User: How does a nanobody grip a surface where exposed greasy side chains sit among charged ones, largely on loops? The target is an archaeal ferrous iron transporter FeoA-like domain-containing protein.

Target sequence: MNDMDEKAVPLSSLFPGEKAKIVALGHGRGRQRHFRTMGLMEGKIVEIIAVQPARGPIVLNVEGTQIAIGMGMARHILIRKL

Starting nanobody, numbered sequentially along the chain: EVQLVESGGGLVQPGGSLTLSCAASGFTVSSYDMAWYRQAPGKKRELVAGIYVDGSLTYMDSVKGRFTISRDNAKNSVYLQMNSLRAEDTAVYYCARKDTYSPGGPFTLHWGQGTLVTVSS

Predicted structure:
């Protein structure tokens, strides 16, 4: 349906197993560089594979590549639900 | 005490239908993101369908057009209507509540006990 493209939300708003498109990586040169070095780029499809208990990392699948990212950094990733 | 009690599972033939129910107590379903997950033998638990607080829905690709998630706030319940069932839909189905500790921060899933759906001729 229309208009879901206009709602950018934090990555952590997804259910584990839900796929979404990355639309922003937050502000800051160092942060954006670190994300891109890990393979996180605007436009890529991302899925939460696992959320570790007690502030553990989020494990993501980014178009076939699994990466782990801390919750503090994950807060800067904005997505749009598909 | 937060509880999620699933019901409605059973044995059904391919092409058949079932309605799963998740009765919630200890919280209001409309105040939380709620979902159905399933786990087939030997496989990891996977998202089937979700309903957000704002009413938006999500489905895994293989169930789109066949399954419908809904909630009934008066009965404090979440449902999964499953149509055109296939053998690959055989699994234990779990209701889940998304427990969020802070906006945009860590969360966990609170699980129900599960209800078995078997699709077999």
């Amino acid at each position: 349906m229309n208009d879901m493209d206009e709602k950018a939300v934090p990555l952590s708003s997804l259910f584990p197993g839900e796929k979404a498109k990355i639309v922003a990586l937050g502000h800051g040169r160092g942060r954006q560089r670190h994300f891109r070095t890990m393979g996180l780029m605007e436009g890529k499809i991302v899925e939460i594979i696992a959320v570790q208990p007690a502030r553990g990392p989020i494990v993501l699948n980014v178009e076939g590549t699994q990466i782990a990212i801390g919750m503090g950094m994950a807060r800067h990733i904005l997505i749009r639900k598909l | 005490e937060v509880q999620l009690v699933e019901s409605g599972g059973g044995l059904v033939q391919p092409g058949g239908s079932l309605t799963l129910s998740c009765a919630a107590s200890g919280f209001t379903v409309s105040s939380y993101d709620m979902a159905w997950y399933r786990q087939a033998p030997g496989k990891k638990r996977e998202l089937v369908a979700g309903i957000y607080v704002d009413g938006s829905l999500t489905y895994m690709d293989s169930v789109k057009g066949r399954f419908t998630i809904s909630r009934d706030n008066a009965k404090n319940s979440v449902y999964l209507q499953m149509n055109s069932l296939r053998a690959e839909d055989t699994a234990v189905y779990y209701c889940a509540r998304k427990d969020t500790y802070s906006p945009g921060g860590p969360f966990t899933l609170h699980w129900g006990q599960g209800t078995l759906v078997t699709v077999s001729s």

Expert: It has to cover the hydrophobic groups while leaving nearby charges a partner or access to water. All structures and outcomes here are computed predictions, untested by experiment.

User: Binder A35 in CDR1 rests against target F15, while Y52 in CDR2 contacts target F15 and K81 and hydrogen-bonds to E18. Does A35L with Y52S strengthen the predicted hold?

Expert: No, predicted binding gets far weaker, and no reliable pose emerges. Leucine may crowd target F15, and serine may be too short to replace tyrosine. The starting design remains the parent, our best so far.

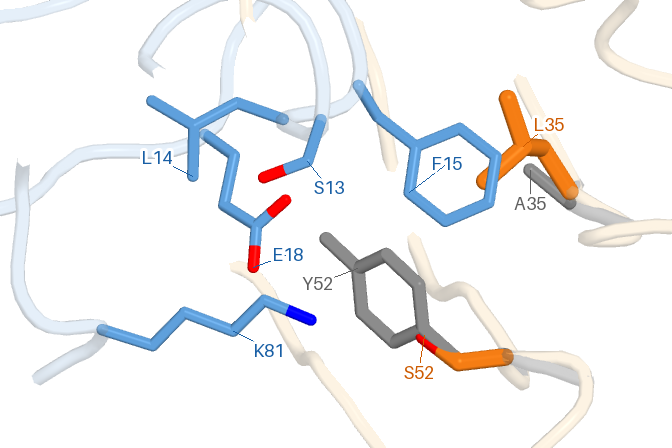
A35L and Y52S near target F15, E18 and K81, with old side chains gray, new ones orange and target residues blue. In every panel, a dashed line is a polar contact in that particular model; the text goes by what most predictions agree on, which may be fewer bonds.

User: In CDR3, Y101 and P103 have no steady contacts, and P106 leans on target M71. Tell me whether the Y101D, P103D, P106G variant gains or loses predicted affinity.

Expert: It gains predicted affinity and becomes the parent. D103 forms a salt bridge with target R75, D101 and G106 only graze the surface, and binder F107 reaches target I48. Charge pairing and a loop freed of prolines may both help.

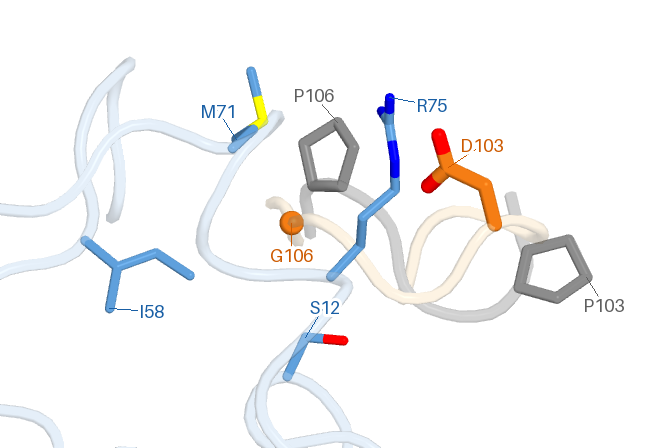
P103D and P106G beside target S12, I58, M71 and R75.

User: Binder D101 brushes target M71, and G104's backbone hydrogen-bonds to target S12. Does modelled binding survive D101Y and G104T intact?

Expert: Yes, it is predicted to stay about level, and the parent is kept. Y101 lies against target R55 and M71, T104 skims target R55 and R75, and binder G105 takes over the bond to S12. The added packing brings no clear net benefit.

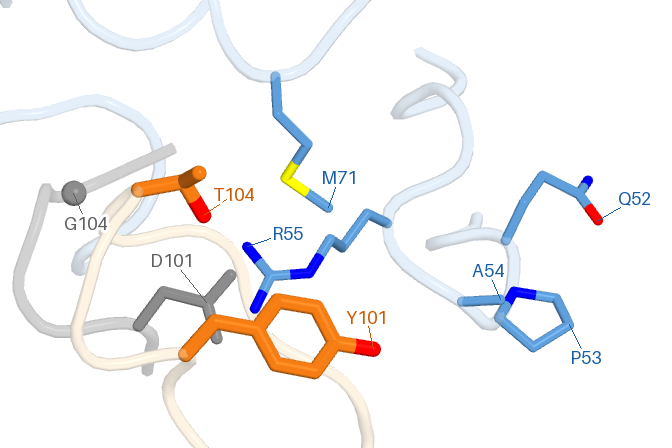
D101Y and G104T near target A54, R55 and M71.

User: Binder F107 covers target S12, P16 and I48, and D101 still brushes target M71. Does the D101F, F107V variant retain less predicted affinity than the parent?

Expert: No, it is predicted to hold more, and both mutations carry forward. F101 settles against target R55 and M71. V107 keeps only target S12, and binder T108 gains a hydrogen bond to target Q52's backbone as K98 loses one to target L14's. The ring plausibly suits methionine and arginine's hydrocarbon stem, though valine may also help the loop resettle.

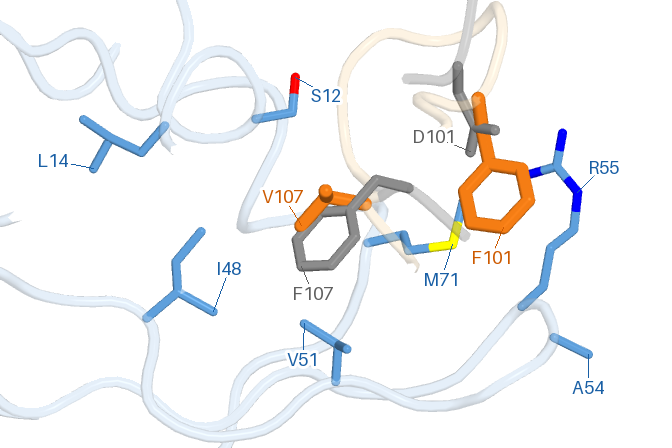
D101F and F107V among target S12, I48, R55 and M71.

User: Binder D33 and Y52 flank target F15, Y52 also hydrogen-bonds to target E18 and K81, and G105 grazes target M71, A74 and R75. Quick q: do D33Y, Y52M and G105W improve predicted binding?

Expert: No, modelled binding is much worse, with no dependable pose. Methionine cannot reproduce tyrosine's hydrogen bonds, and the new rings may not fit.

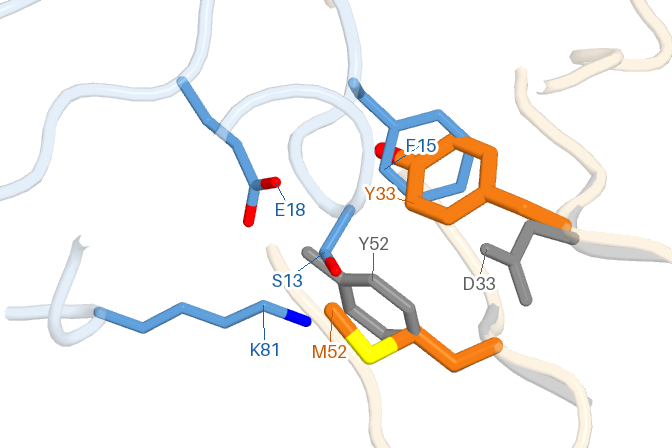
D33Y and Y52M near target F15, E18 and K81.

User: Binder F101 contacts target R55 and M71, and D103 now pairs with target R55. True or false: F101M with D103S weakens predicted binding.

Expert: True, it is predicted to become far weaker. M101 only brushes target R55, S103 has no steady partner, and binder T100, G104 and T108 lose contacts too. Removing ring and charge together probably unsettles CDR3.

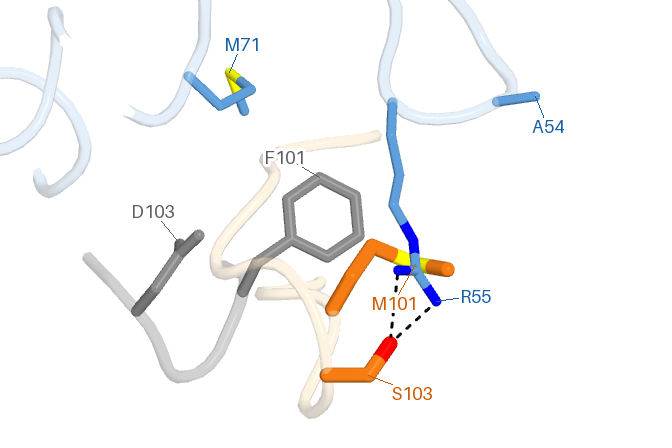
F101M and D103S beside target A54, R55 and M71.

User: Binder G104 bonds through its backbone to target S12, and G106 skims target S12 and M71. Do G104D and G106M strengthen the predicted hold?

Expert: Yes, predicted binding strengthens, making this the parent. D104 forms a salt bridge with target R55 and contacts M71, which binder F101 releases. M106 spreads over target R55, G56, P57, I58, G70 and M71. Binder V107 and L109 add contacts with target P16 and V51 respectively, and K98 regains its bond to target L14. Flexible methionine likely fills space that glycine leaves empty, while aspartate complements the arginine.

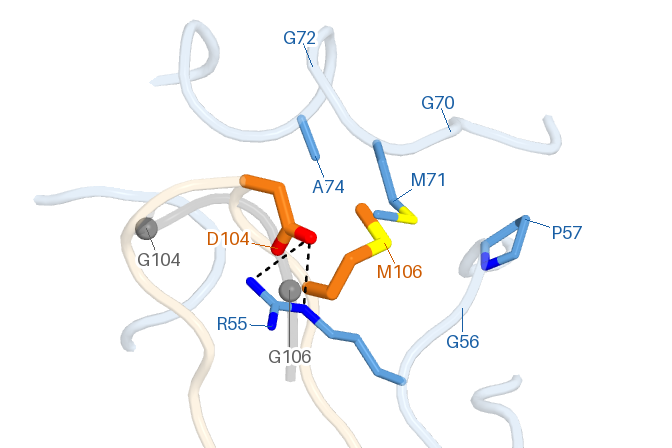
G104D and G106M against target R55, G56, P57, G70 and M71.

User: Binder Y52 engages target F15, E18 and K81, while G105 lightly touches target S12, I58, A74 and R75. Tell me whether the Y52W, G105D variant gains or loses predicted affinity.

Expert: It loses a great deal of predicted affinity and cannot be placed confidently. Tryptophan is bulkier and lacks tyrosine's hydroxyl, and aspartate may restrict the loop, so either could be responsible.

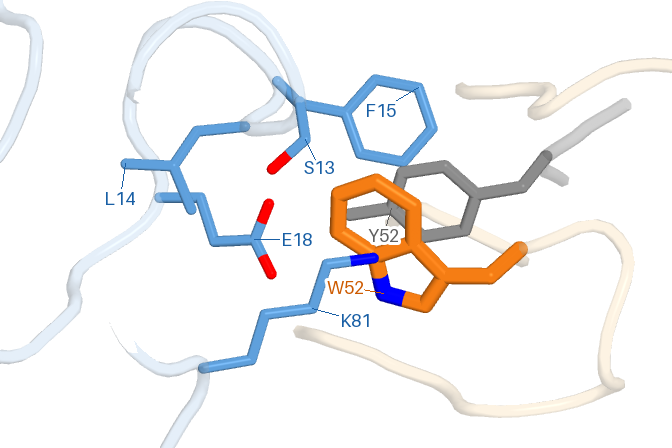
Y52W near target F15, E18 and K81.

User: Binder G50 in CDR2 just reaches target F15, and G105 has those same light contacts. Does modelled binding survive G50D and G105K intact?

Expert: No, it weakens sharply in the prediction, leaving no trustworthy pose. Aspartate may bury a charge beside target F15, and lysine may be repelled by target R75.

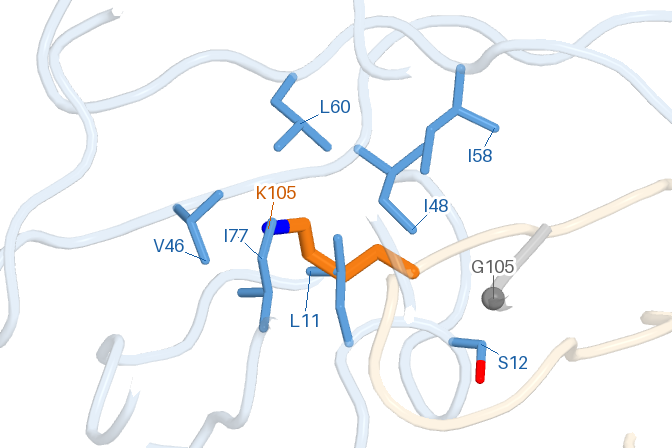
G105K near target S12, I48 and I58.

User: Binder A35 and Y52 both meet target F15, and S102 grazes target R75. Does the A35V, Y52G, S102V variant retain less predicted affinity than the parent?

Expert: Yes, it is predicted to retain far less, and its placement is uncertain. Glycine removes both the ring and its bonds to target E18 and K81, a plausible cause, though the valines may contribute.

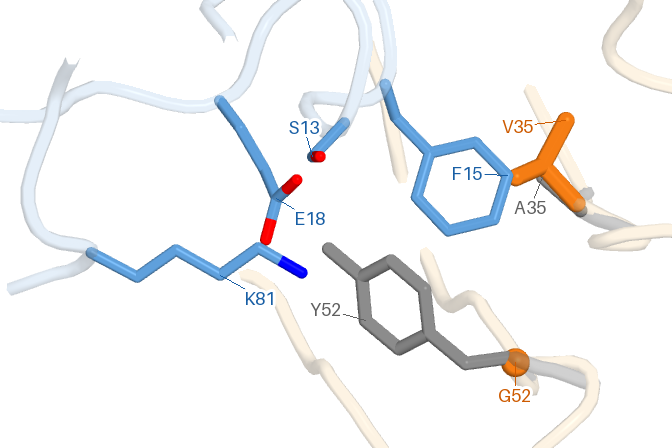
A35V and Y52G around target F15, E18 and K81.

User: Binder D33 and Y52 contact target F15, while D104 pairs with target R55 and touches M71. True or false: D33G, Y52W and D104M weaken predicted binding.

Expert: True, computed binding falls steeply, without a convincing pose. These mutations may disturb the patches around target F15 and R55 at once.

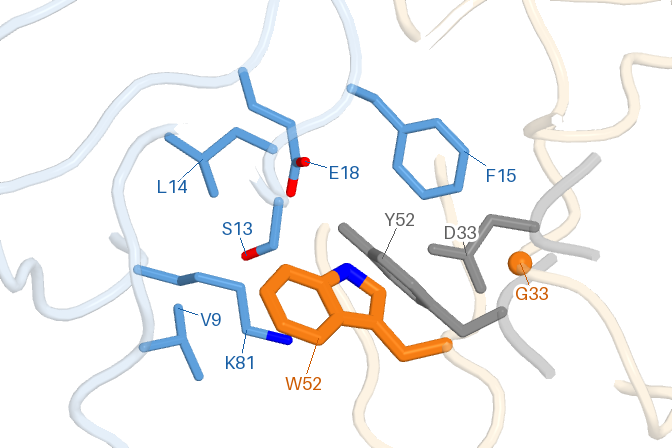
D33G and Y52W beside target F15, E18 and K81.

User: Binder F101 lies against target R55, and D103 pairs with its charge. Do F101E and D103Q strengthen the predicted hold?

Expert: No, predicted binding gets much weaker. Neither new residue finds a steady partner, binder K98 and T100 lose contacts, and M106 trades target G56 for V51. Apparently an acid needs the proper position to engage the arginine.

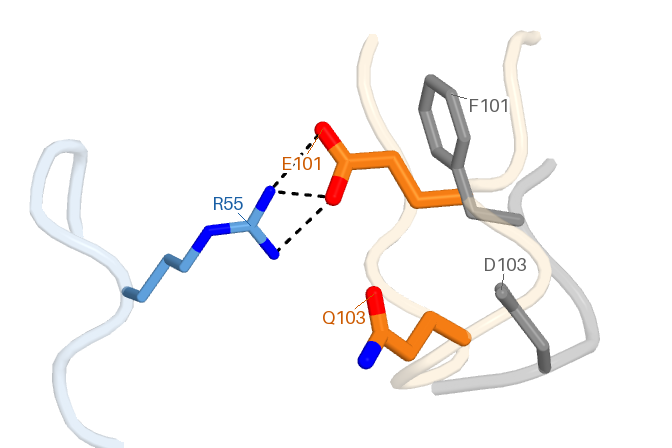
F101E and D103Q near target R55.

User: Binder T58 in CDR2 touches target F15 and hydrogen-bonds to E18, and F101 rests on target R55. Tell me whether the T58H, F101S variant gains or loses predicted affinity.

Expert: It loses predicted affinity heavily. H58 still touches target E18 but gives up the hydrogen bond and F15. S101 has no steady contact, and binder M106 slips off target P57 and I58. Both patches seem to loosen.

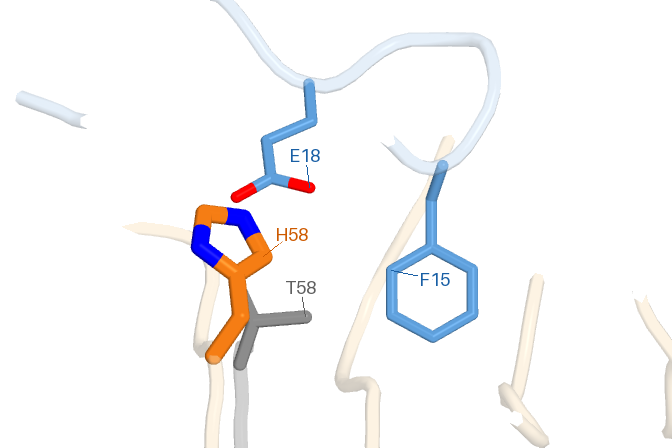
T58H beside target F15 and E18.

User: Binder T100 sits against target S12, and Y52 against target F15 and K81. Does modelled binding survive Y52W and T100Y intact?

Expert: No, it is predicted to weaken greatly, with no credible pose. Both larger side chains may cause crowding, but there are no contacts to confirm that.

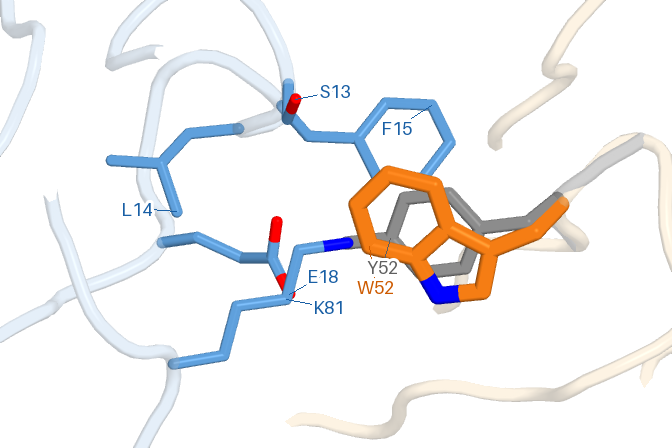
Y52W among target S13, F15, E18 and K81.

User: Binder F101 and D104 both engage target R55, and D104 also meets target M71. Does the F101Y, D104T variant retain less predicted affinity than the parent?

Expert: Yes, much less in the prediction. T104 keeps target M71 but has no salt bridge, and Y101 makes no steady contact. The lost charge is a likely cause, although the added hydroxyl could matter too.

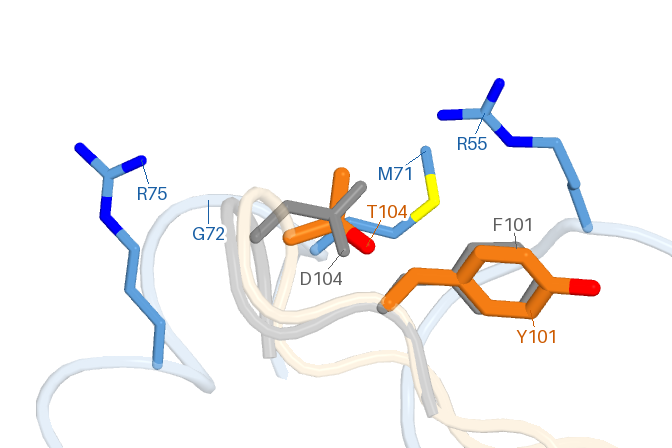
F101Y and D104T near target R55, M71 and R75.

User: Binder F101 leans on target R55, and G105 skims target S12, I58, A74 and R75. Quick q: do F101D and G105H improve predicted binding?

Expert: No, modelled binding is far worse. H105 reaches target R75, but D101 only grazes target R55, and binder Y52, K98 and T100 lose contacts. Removing the phenyl ring and enlarging the glycine may shift the whole fit.

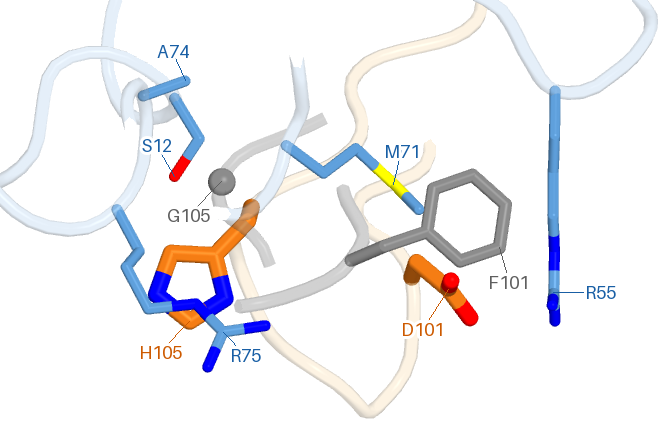
F101D and G105H beside target S12, R55, M71 and R75.

User: Binder Y52 covers target F15 and bonds to E18 and K81, while G105 again only skims the target. True or false: Y52S with G105Q weakens predicted binding.

Expert: True, predicted binding drops a long way. S52 hardly reaches target F15 and K81, and its hydrogen bonds are gone. Q105 contacts target R75, but binder T58, T100 and F101 lose packing. Serine is probably too small, and glutamine may displace CDR3.

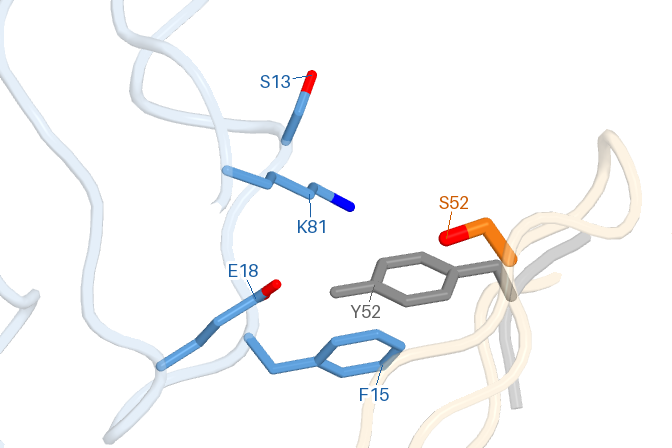
Y52S near target S13, F15, E18 and K81.

User: Which design comes out best?

Expert: The parent from the G104D and G106M round, which carries Y101F, P103D, G104D, P106M and F107V relative to the start. Its predicted binding is far better than the starting design's, with moderate confidence in the modelled interface.

Final sequence: EVQLVESGGGLVQPGGSLTLSCAASGFTVSSYDMAWYRQAPGKKRELVAGIYVDGSLTYMDSVKGRFTISRDNAKNSVYLQMNSLRAEDTAVYYCARKDTFSDDGMVTLHWGQGTLVTVSS

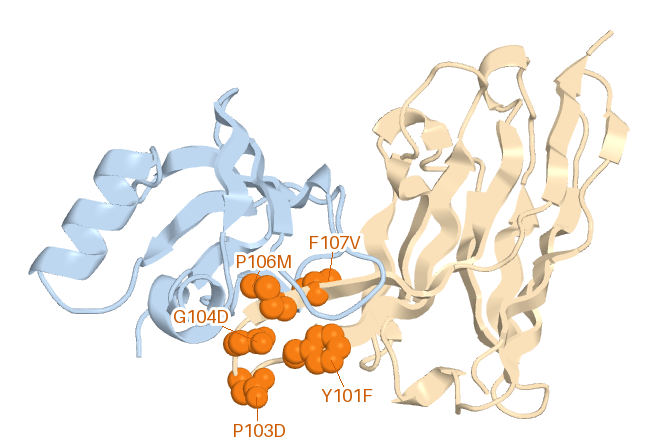
The final complex, with the target pale blue, the binder pale orange and side chains that differ from the start as orange spheres.

User: What does this target want from a binder?

Expert: The predictions favor covering two patches. Around target F15, P16 and E18, they favor keeping binder Y52 and T58 for packing and hydroxyl hydrogen bonds, with small residues at 35 and 50. Binder D33 and L47 add packing, while Y37 and K98 bond to the target's backbone.

Around target R55 and M71, they favor a CDR3 with phenylalanine at 101, aspartates at 103 and 104, and a long, flexible hydrophobe such as methionine at 106.

They argue against replacing binder Y52 or G105, or stripping the ring and acids from around target R55. Because every round combines mutations, these preferences for individual positions remain inferences.